Client: The target is the putative vacuolar ATP synthase subunit D from Entamoeba: MSDKRYTVFPTRMQLTTYKGKLVGAQRGHDLLKRKTDALNQKFKSILKKIIEEKMSMKDYMKASSFSLVSAKYTAGEFSHVVVQNVKNSTYKVKLTQENIAGVKLPVFSQSHQEIRLQDLTGLSKGGQSVANARQQYLKALDSLVKLASLQTAFLTLDTVIKITNRRVNALEHVVIPMTQATIKYIETELDESEREEFFRLKLIQNKKKKAIAIKEANKEKEQKELKAQGKLNNSKQEKPIDLIGEEDEDIIF

The starting minibinder is: SETEEEMLEMLDKLLDAIESGDPLADEYFEELMDFIRKNFPPDEAFFFIRLIRIMVRPLRESNR

Co-folded model of the target and the binder:
């Protein structure tokens, strides 16, 4: 429809200001567009990884549950022995950050310390099945931590992409067109003002020409009247009378 | 595992359709949603559908 513009006085200073603003807005748009494209590609990659890891975690959980049942069958009920021997957690989660296209994404990583089953006294019989169950649950925990990291990064990227897309759309559909319309308005008004000044100066020049022509015609009438009266004293040399306005003072751009 | 691989193939097809501006992208999306609802338990289906909806909304709203 019609383009909106900013309300400004049309001056040369404002024209320069808005041309600078347009260049800045165009550069900002191009930069944000490139950032959005990079973020969208990462977004797709993370989604595929989440789906794959969710499926792998399902498999690890099934294997872990089976290994626990197998261990209980072989070693008997051992949960109370484990509870009595636990002092500190050996599995810990660290939070770090990854920088993707200027966006800080949270990354969860794990750290664990090996425990020897011989340190869990009372489990000598069936210890291999308990050790196997522990390893399966460690794999499941590693997968769970990885999945949590991917989901957190996914949600963070979604928020950033939404914000960045809004800024790109605002520049593309509002700020840049309004700035362009404002520049066009200022240029049109300055050109119109210069045209009005030119016509005013030309009218003044035409009035000067008419006044000179009338003055020259009156001079010729006086000379013809003097010749008709027969006065010859000044007939030998006719010097042009100083012409007022022979030098044009109009300003032409 | 076969159902999981088929879901990933349908997702790739949907994403390619969105990037190319294929007018059938909405049909591919609904096919994928129906496939997930039929082939996965309700809690898993909800998990996948939610993530896929989050991802494709920005891509479909892009003015490119």
């Amino acid at each position: 429809m019609s383009d909106k513009r900013y309300t400004v006085f049309p001056t040369r200073m404002q024209l320069t200001t808005y041309k600078g603003k347009l260049v800045g807005a165009q550069r900002g748009h191009d930069l944000l567009k490139r950032k959005t494209d990079a973020l969208n590609q990462k977004f797709k990659s993370i989604l595929k990884k989440i789906i794959e890891e969710k499926m792998s975690m399902k498999d690890y959980m099934k294997a872990s549950s089976f290994s626990l049942v197998s261990a209980k069958y072989t070693a008997g009920e051992f949960s109370h022995v484990v509870v009595q021997n636990v002092k500190n957690s050996t599995y810990k989660v660290k939070l770090t950050q990854e920088n993707i296209a200027g966006v800080k994404l949270p990354v969860f990583s794990q750290s664990h310390q090996e425990i020897r089953l011989q340190d869990l006294t009372g489990l000598s019989k069936g210890g291999q099945s308990v050790a196997n169950a522990r390893q399966q649950y460690l794999k499941a925990l590693d997968s769970l931590v990885k999945l949590a990291s991917l989901q957190t990064a996914f949600l963070t990227l979604d928020t950033v992409i939404k914000i960045t897309n809004r800024r790109v759309n605002a520049l593309e559909h509002v700020v840049i067109p309004m700035t362009q319309a404002t520049i066009k308005y200022i240029e049109t008004e300055l050109d119109e003002s210069e045209r009005e000044e030119f016509f005013r100066l030309k009218l003044i020049q035409n009035k000067k020409k008419k006044a000179i022509a009338i003055k020259e015609a009156n001079k010729e009438k006086e000379q013809k009247e003097l010749k008709a009266q027969g006065k010859l004293n000044n007939s030998k040399q006719e010097k042009p009378i100083d012409l007022i306005g022979e030098e044009d003072e109009d300003i032409i751009f | 595992s076969e159902t999981e691989e088929e879901m990933l193939e349908m997702l790739d097809k949907l994403l390619d359709a969105i990037e190319s501006g294929d007018p059938l992208a909405d049909e591919y999306f609904e096919e994928l949603m129906d496939f997930i609802r039929k082939n996965f338990p309700p809690d898993e289906a909800f998990f996948f559908i939610r993530l896929i909806r989050i991802m494709v909304r920005p891509l479909r709203e892009s003015n490119r």

Consultant: All structures and binding effects here are computed predictions, so experiments might show something different.

Client: The first trial changes the binder's D to E at position 12, L to N at position 15 and E to R at position 44. What happens?

Consultant: Predicted affinity is far lower. In the parent sequence, the best design so far, helix 1 residues D12 and L15 meet target K48 and K44, while E44 in helix 3 pairs with target K58. The variant cannot be placed reliably, and no single replacement can be blamed.

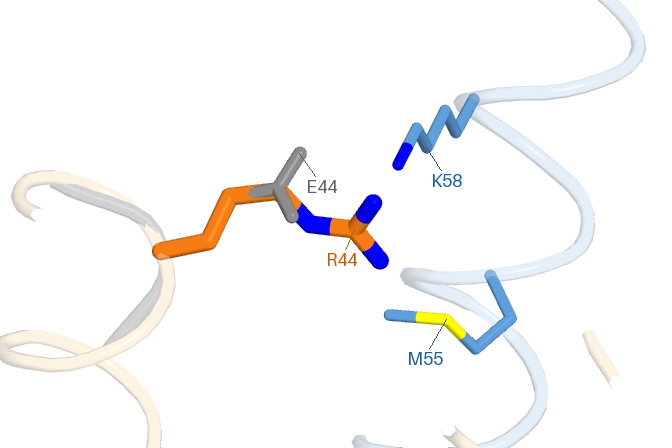
E to R at position 44, overlaid on the earlier pose, with the old side chain gray, the new one orange and target M55 and K58 blue. These views use one predicted model apiece and draw its polar contacts as dashes; only those that persist from model to model count as bonds in the text.

Client: What about F to M at position 47, in helix 3?

Consultant: It gives much lower predicted affinity. F47 rests against target I50, K54 and Q151. A flexible methionine may fill that space less well than the ring, though its placement is uncertain.

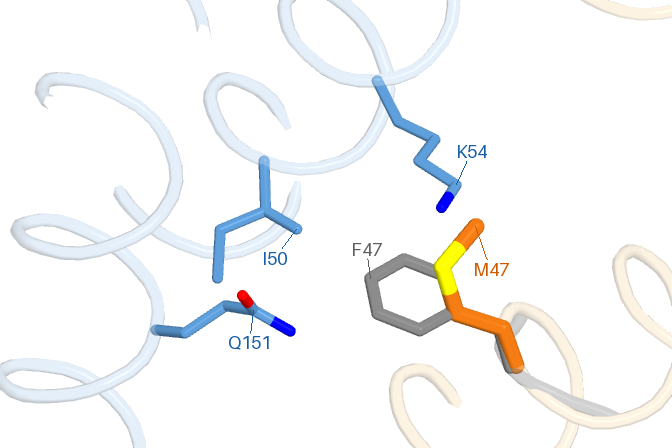
F to M at position 47, overlaid on the earlier pose beside target I50, K54 and Q151.

Client: And E to R at position 44 alone?

Consultant: Predicted affinity is lower, and no dependable bound arrangement emerges. Arginine cannot keep glutamate's salt bridge to target K58, and the two positive charges might repel.

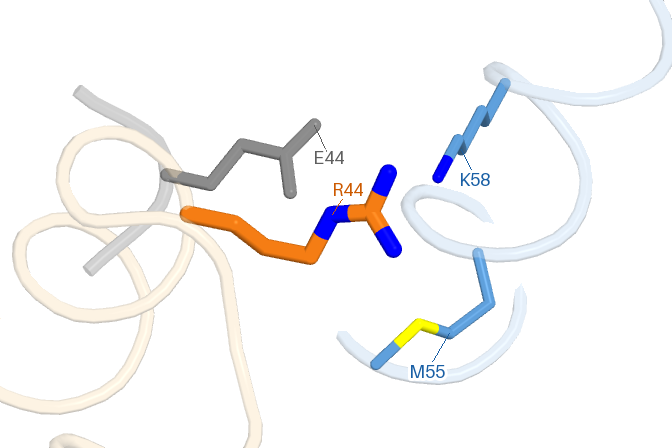
E to R at position 44, near target M55 and K58.

Client: How does M to I at position 55, in helix 3, fare?

Consultant: Far lower affinity is predicted. Binder M55 nestles among target F43, K44, L47 and F154. Isoleucine branches near the backbone and may lack the reach or flexibility to fit, but the modelled complex is too uncertain to confirm that.

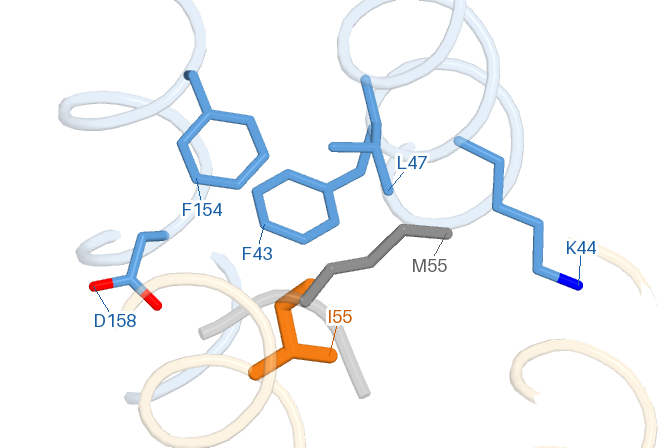
M to I at position 55, among target F43, K44, L47, F154 and D158.

Client: What does M to I at position 7, in helix 1, do?

Consultant: Predicted affinity is higher, so I7 enters the parent sequence. Both side chains touch target I51. Nearby, binder L8 gains contact with target K48, and binder E4 with target E52 despite their like charges. The helix may settle differently, though the contacts offer no clear explanation.

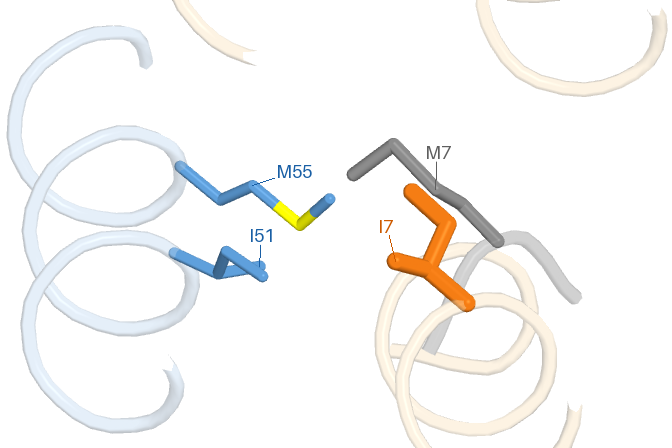
M to I at position 7, beside target I51 and M55.

Client: And F to V at position 47?

Consultant: Predicted affinity falls far below that of the parent sequence, with no trustworthy placement. Valine is hydrophobic but probably too small to span target I50, K54 and Q151 as phenylalanine does.

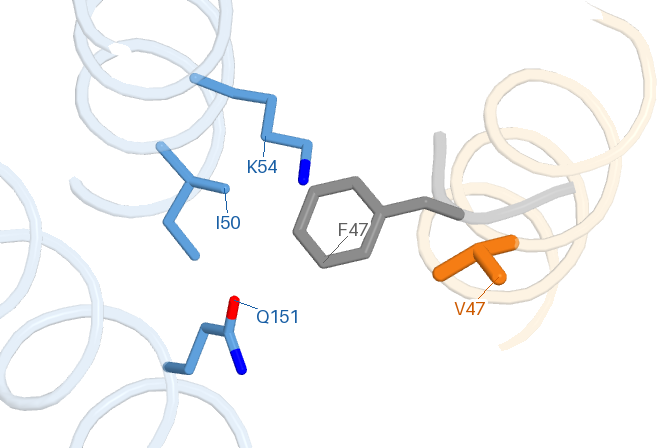
F to V at position 47, superimposed on the earlier pose with target I50, K54 and Q151.

Client: What comes of E to Q at position 44?

Consultant: Much lower predicted affinity. Glutamine has a similar shape but no charge, and the salt bridge to target K58 gives way to glancing contact with target K54 and K58. Losing that interaction with little in return may be the cost.

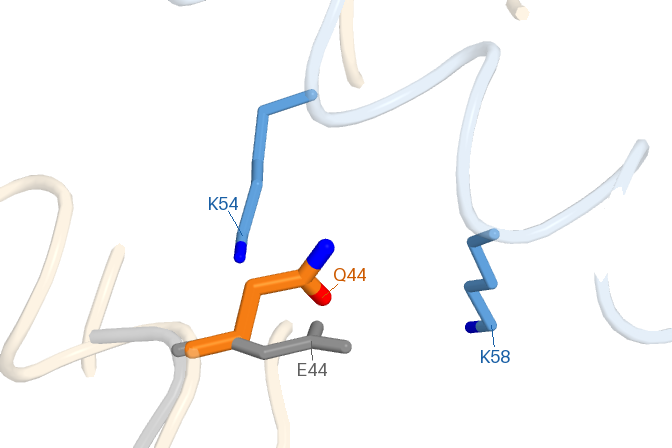
E to Q at position 44, near target K54 and K58.

Client: This trial combines I to K at position 54, R to L at position 57 and L to V at position 59, all in helix 3. The result?

Consultant: Predicted affinity is far lower, and the binding geometry is unresolved. In the parent sequence, I54 lies against target F154 and D158, R57 forms a salt bridge with that aspartate, and L59 grazes target N40. Placing a charge beside the target's ring or removing the bridge could each hurt.

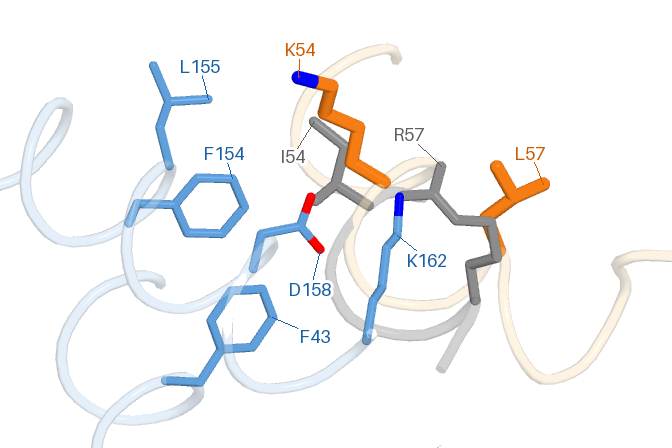
I to K at position 54 and R to L at position 57, with target F154, D158 and K162.

Client: What about L to V at position 51, also in helix 3?

Consultant: Affinity is predicted to be much lower. L51 reaches a hydrophobic patch of target L47, I50 and F154. Valine plausibly falls short of it, although there is no reliable structure to show this.

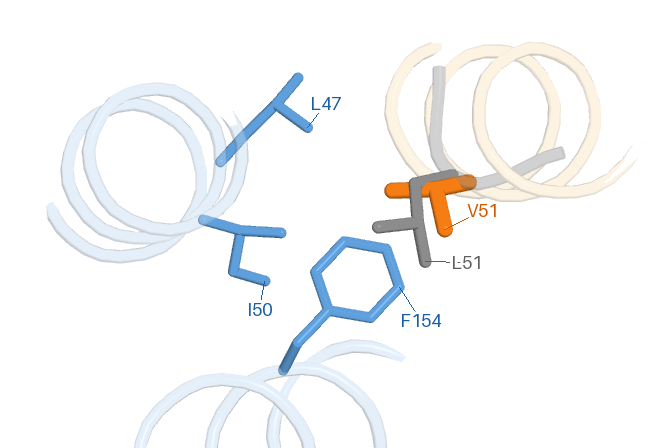
L to V at position 51, facing target L47, I50 and F154.

Client: And L to M at position 15?

Consultant: Predicted affinity is about the same, so the parent sequence keeps leucine. Either residue lies along target K44, whose hydrocarbon stem can presumably accommodate both shapes.

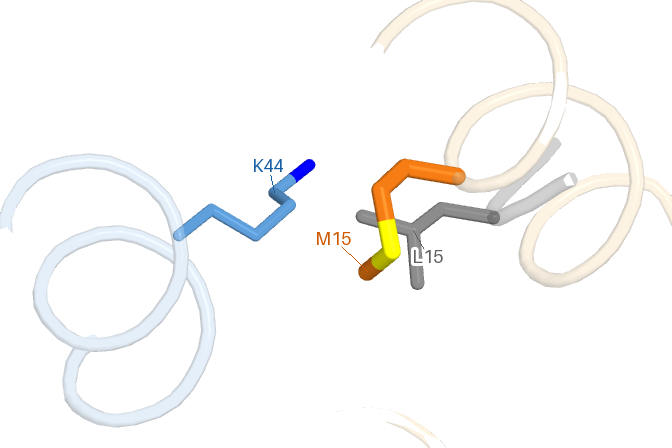
L to M at position 15, beside target K44.

Client: Suppose helix 3 takes L to G at position 51, L to A at position 59 and E to L at position 61?

Consultant: Then predicted affinity is far lower, with no convincing bound position. Binder L59 and E61 only brush target N40 and N169, whereas L51 sits against target L47, I50 and F154. Glycine removes that side chain and tends to destabilize helices, making it a likely but unproven cause.

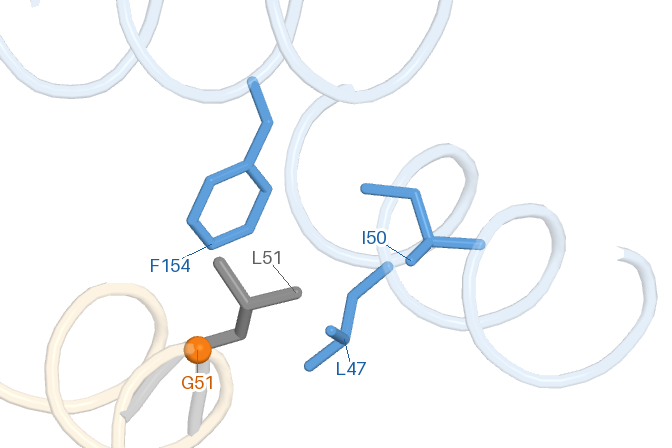
L to G at position 51, overlaid on the earlier pose with target L47, I50 and F154.

Client: How about E to M at position 44?

Consultant: Predicted affinity is essentially unchanged, and E44 stays. Methionine gives up the salt bridge but lies against target K54 and K58. That packing may compensate in a way glutamine's faint contact does not, so a negative charge seems optional.

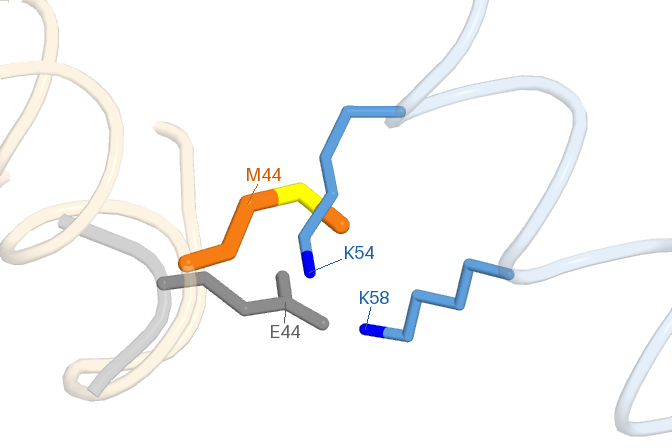
E to M at position 44, alongside target K54 and K58.

Client: What follows from L to H at position 8, L to F at position 15 and E to D at position 44?

Consultant: Predicted affinity is higher, and all three join the parent sequence. In helix 1, L8 touches target K48 and I51, while H8 touches target K48 and E52, hydrogen bonding to the glutamate. F15 still meets target K44 and D44 keeps the bridge to target K58, though binder R57 loses its bridge to target D158. The hydrogen bond may help, but the credit belongs to the set.

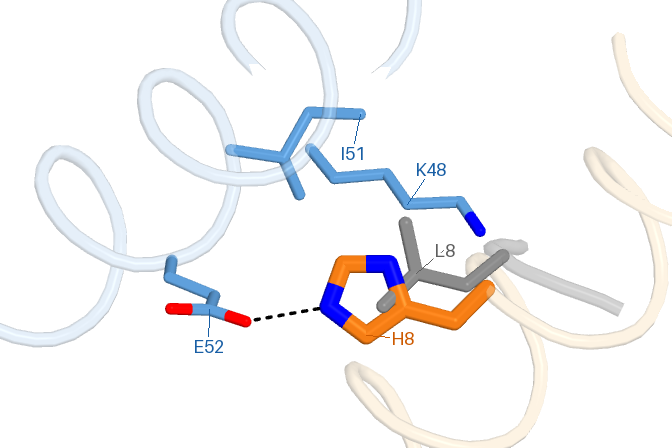
L to H at position 8, near target K48, I51 and E52.

Client: And I to V at position 7, F to W at position 15 and D to S at position 44?

Consultant: Predicted affinity hardly moves, so none is kept. Residue 7 skims target I51 either way, W15 extends from target K44 to N40, and S44 trades the bridge to target K58 for a hydrogen bond. Binder D43 now pairs with that lysine, and binder D12 takes over from E19 at target K44. These exchanges may cancel out.

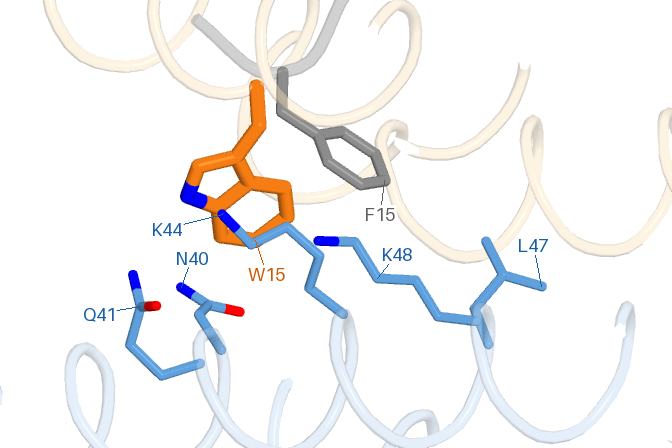
F to W at position 15, with target N40, Q41, K44, L47 and K48.

Client: What of F to K at position 47, L to F at position 51 and P to K at position 58, in helix 3?

Consultant: Far lower predicted affinity, and the binder's placement is doubtful. In the parent sequence, F47 and L51 both touch target I50, and the P58 backbone hydrogen bonds to target N165. Added charge and bulk may disrupt the hydrophobic center; the effect of binder K58 cannot be separated out.

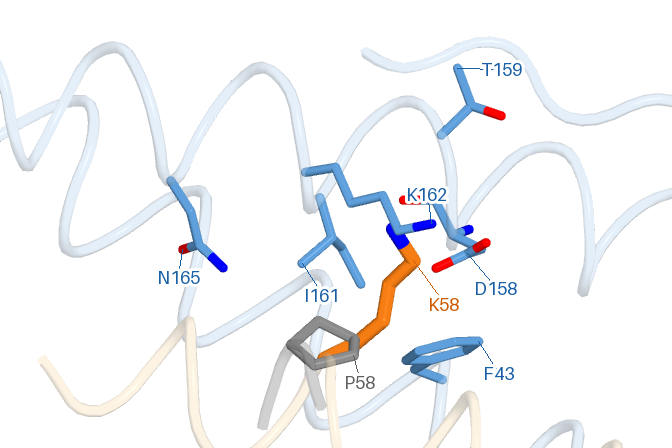
P to K at position 58, superimposed on the earlier pose near target F43, D158, I161, K162 and N165.

Client: And F to W at position 47, F to M at position 48 and I to F at position 54?

Consultant: Predicted affinity is again much lower, without a credible complex. Along helix 3, F47 meets target I50, K54 and Q151, F48 meets target I51 and K54, and I54 meets target F154 and D158. All three replacements are hydrophobic, which suggests that shape matters too.

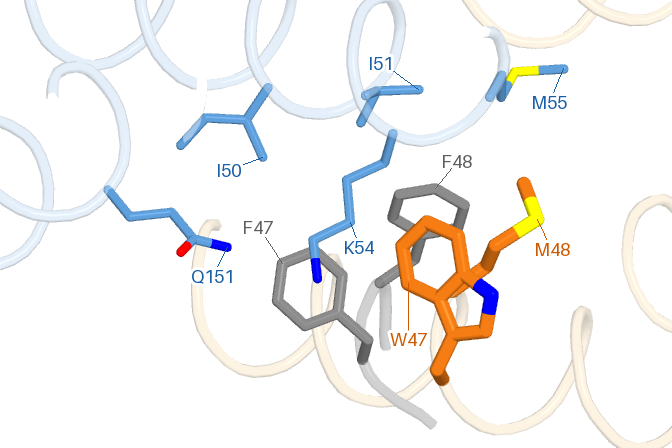
F to W at position 47 and F to M at position 48, with target I50, I51, K54, M55 and Q151.

Client: What does F to L at position 40, in a loop, do?

Consultant: It leaves predicted affinity about level, and F40 remains. Both residues touch target M55, so the ring seems dispensable. Contacts shift around binder H8 and F48 with no evident net effect.

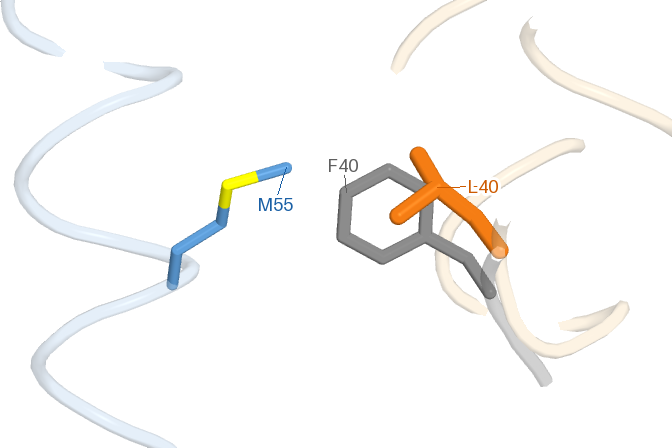
F to L at position 40, beside target M55.

Client: And P to R at position 58?

Consultant: Predicted affinity is higher, and R58 is carried forward. It keeps the backbone hydrogen bond to target N165, adds packing against target F43, I161 and K162, and forms a salt bridge with target D158. Binder L59 also gains contact with target K44. These gains probably outweigh the nearby positive charge of target K162 and the lost contact between binder M55 and target F154.

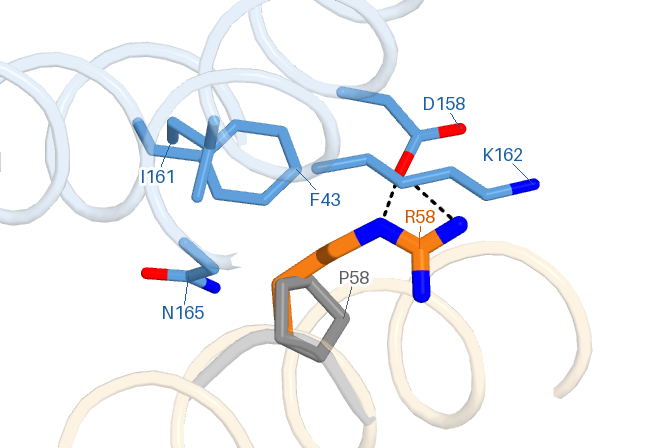
P to R at position 58, among target F43, D158, I161, K162 and N165.

Client: Which design is best overall?

Consultant: The one carrying I7, H8, F15, D44 and R58, with far higher predicted affinity than the start and a confidently modelled interface: SETEEEIHEMLDKLFDAIESGDPLADEYFEELMDFIRKNFPPDDAFFFIRLIRIMVRRLRESNR

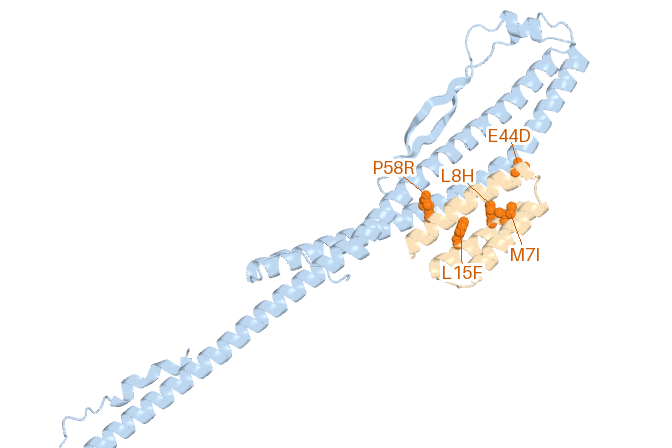
The final complex, with the target pale blue, the binder pale orange and side chains that differ from the start as orange spheres.

Client: So what does this target want from a binder?

Consultant: The predictions favor a closely fitted hydrophobic face on helix 3: phenylalanine at 47, leucine at 51 and methionine at 55, covering target F43, L47, I50 and F154. Binder F48 and I54 extend that face, though neither is tested alone. At 58, they favor arginine, which can both pack and pair with target D158.

The edges look more tolerant. Position 44 suits an acid or a methionine that engages target K58, position 15 accepts sizeable hydrophobic residues against target K44, isoleucine is favored over methionine at 7, and histidine at 8 may help by reaching target E52. The predictions argue against arginine or glutamine at 44, and against shrinking, reshaping or charging the hydrophobic center.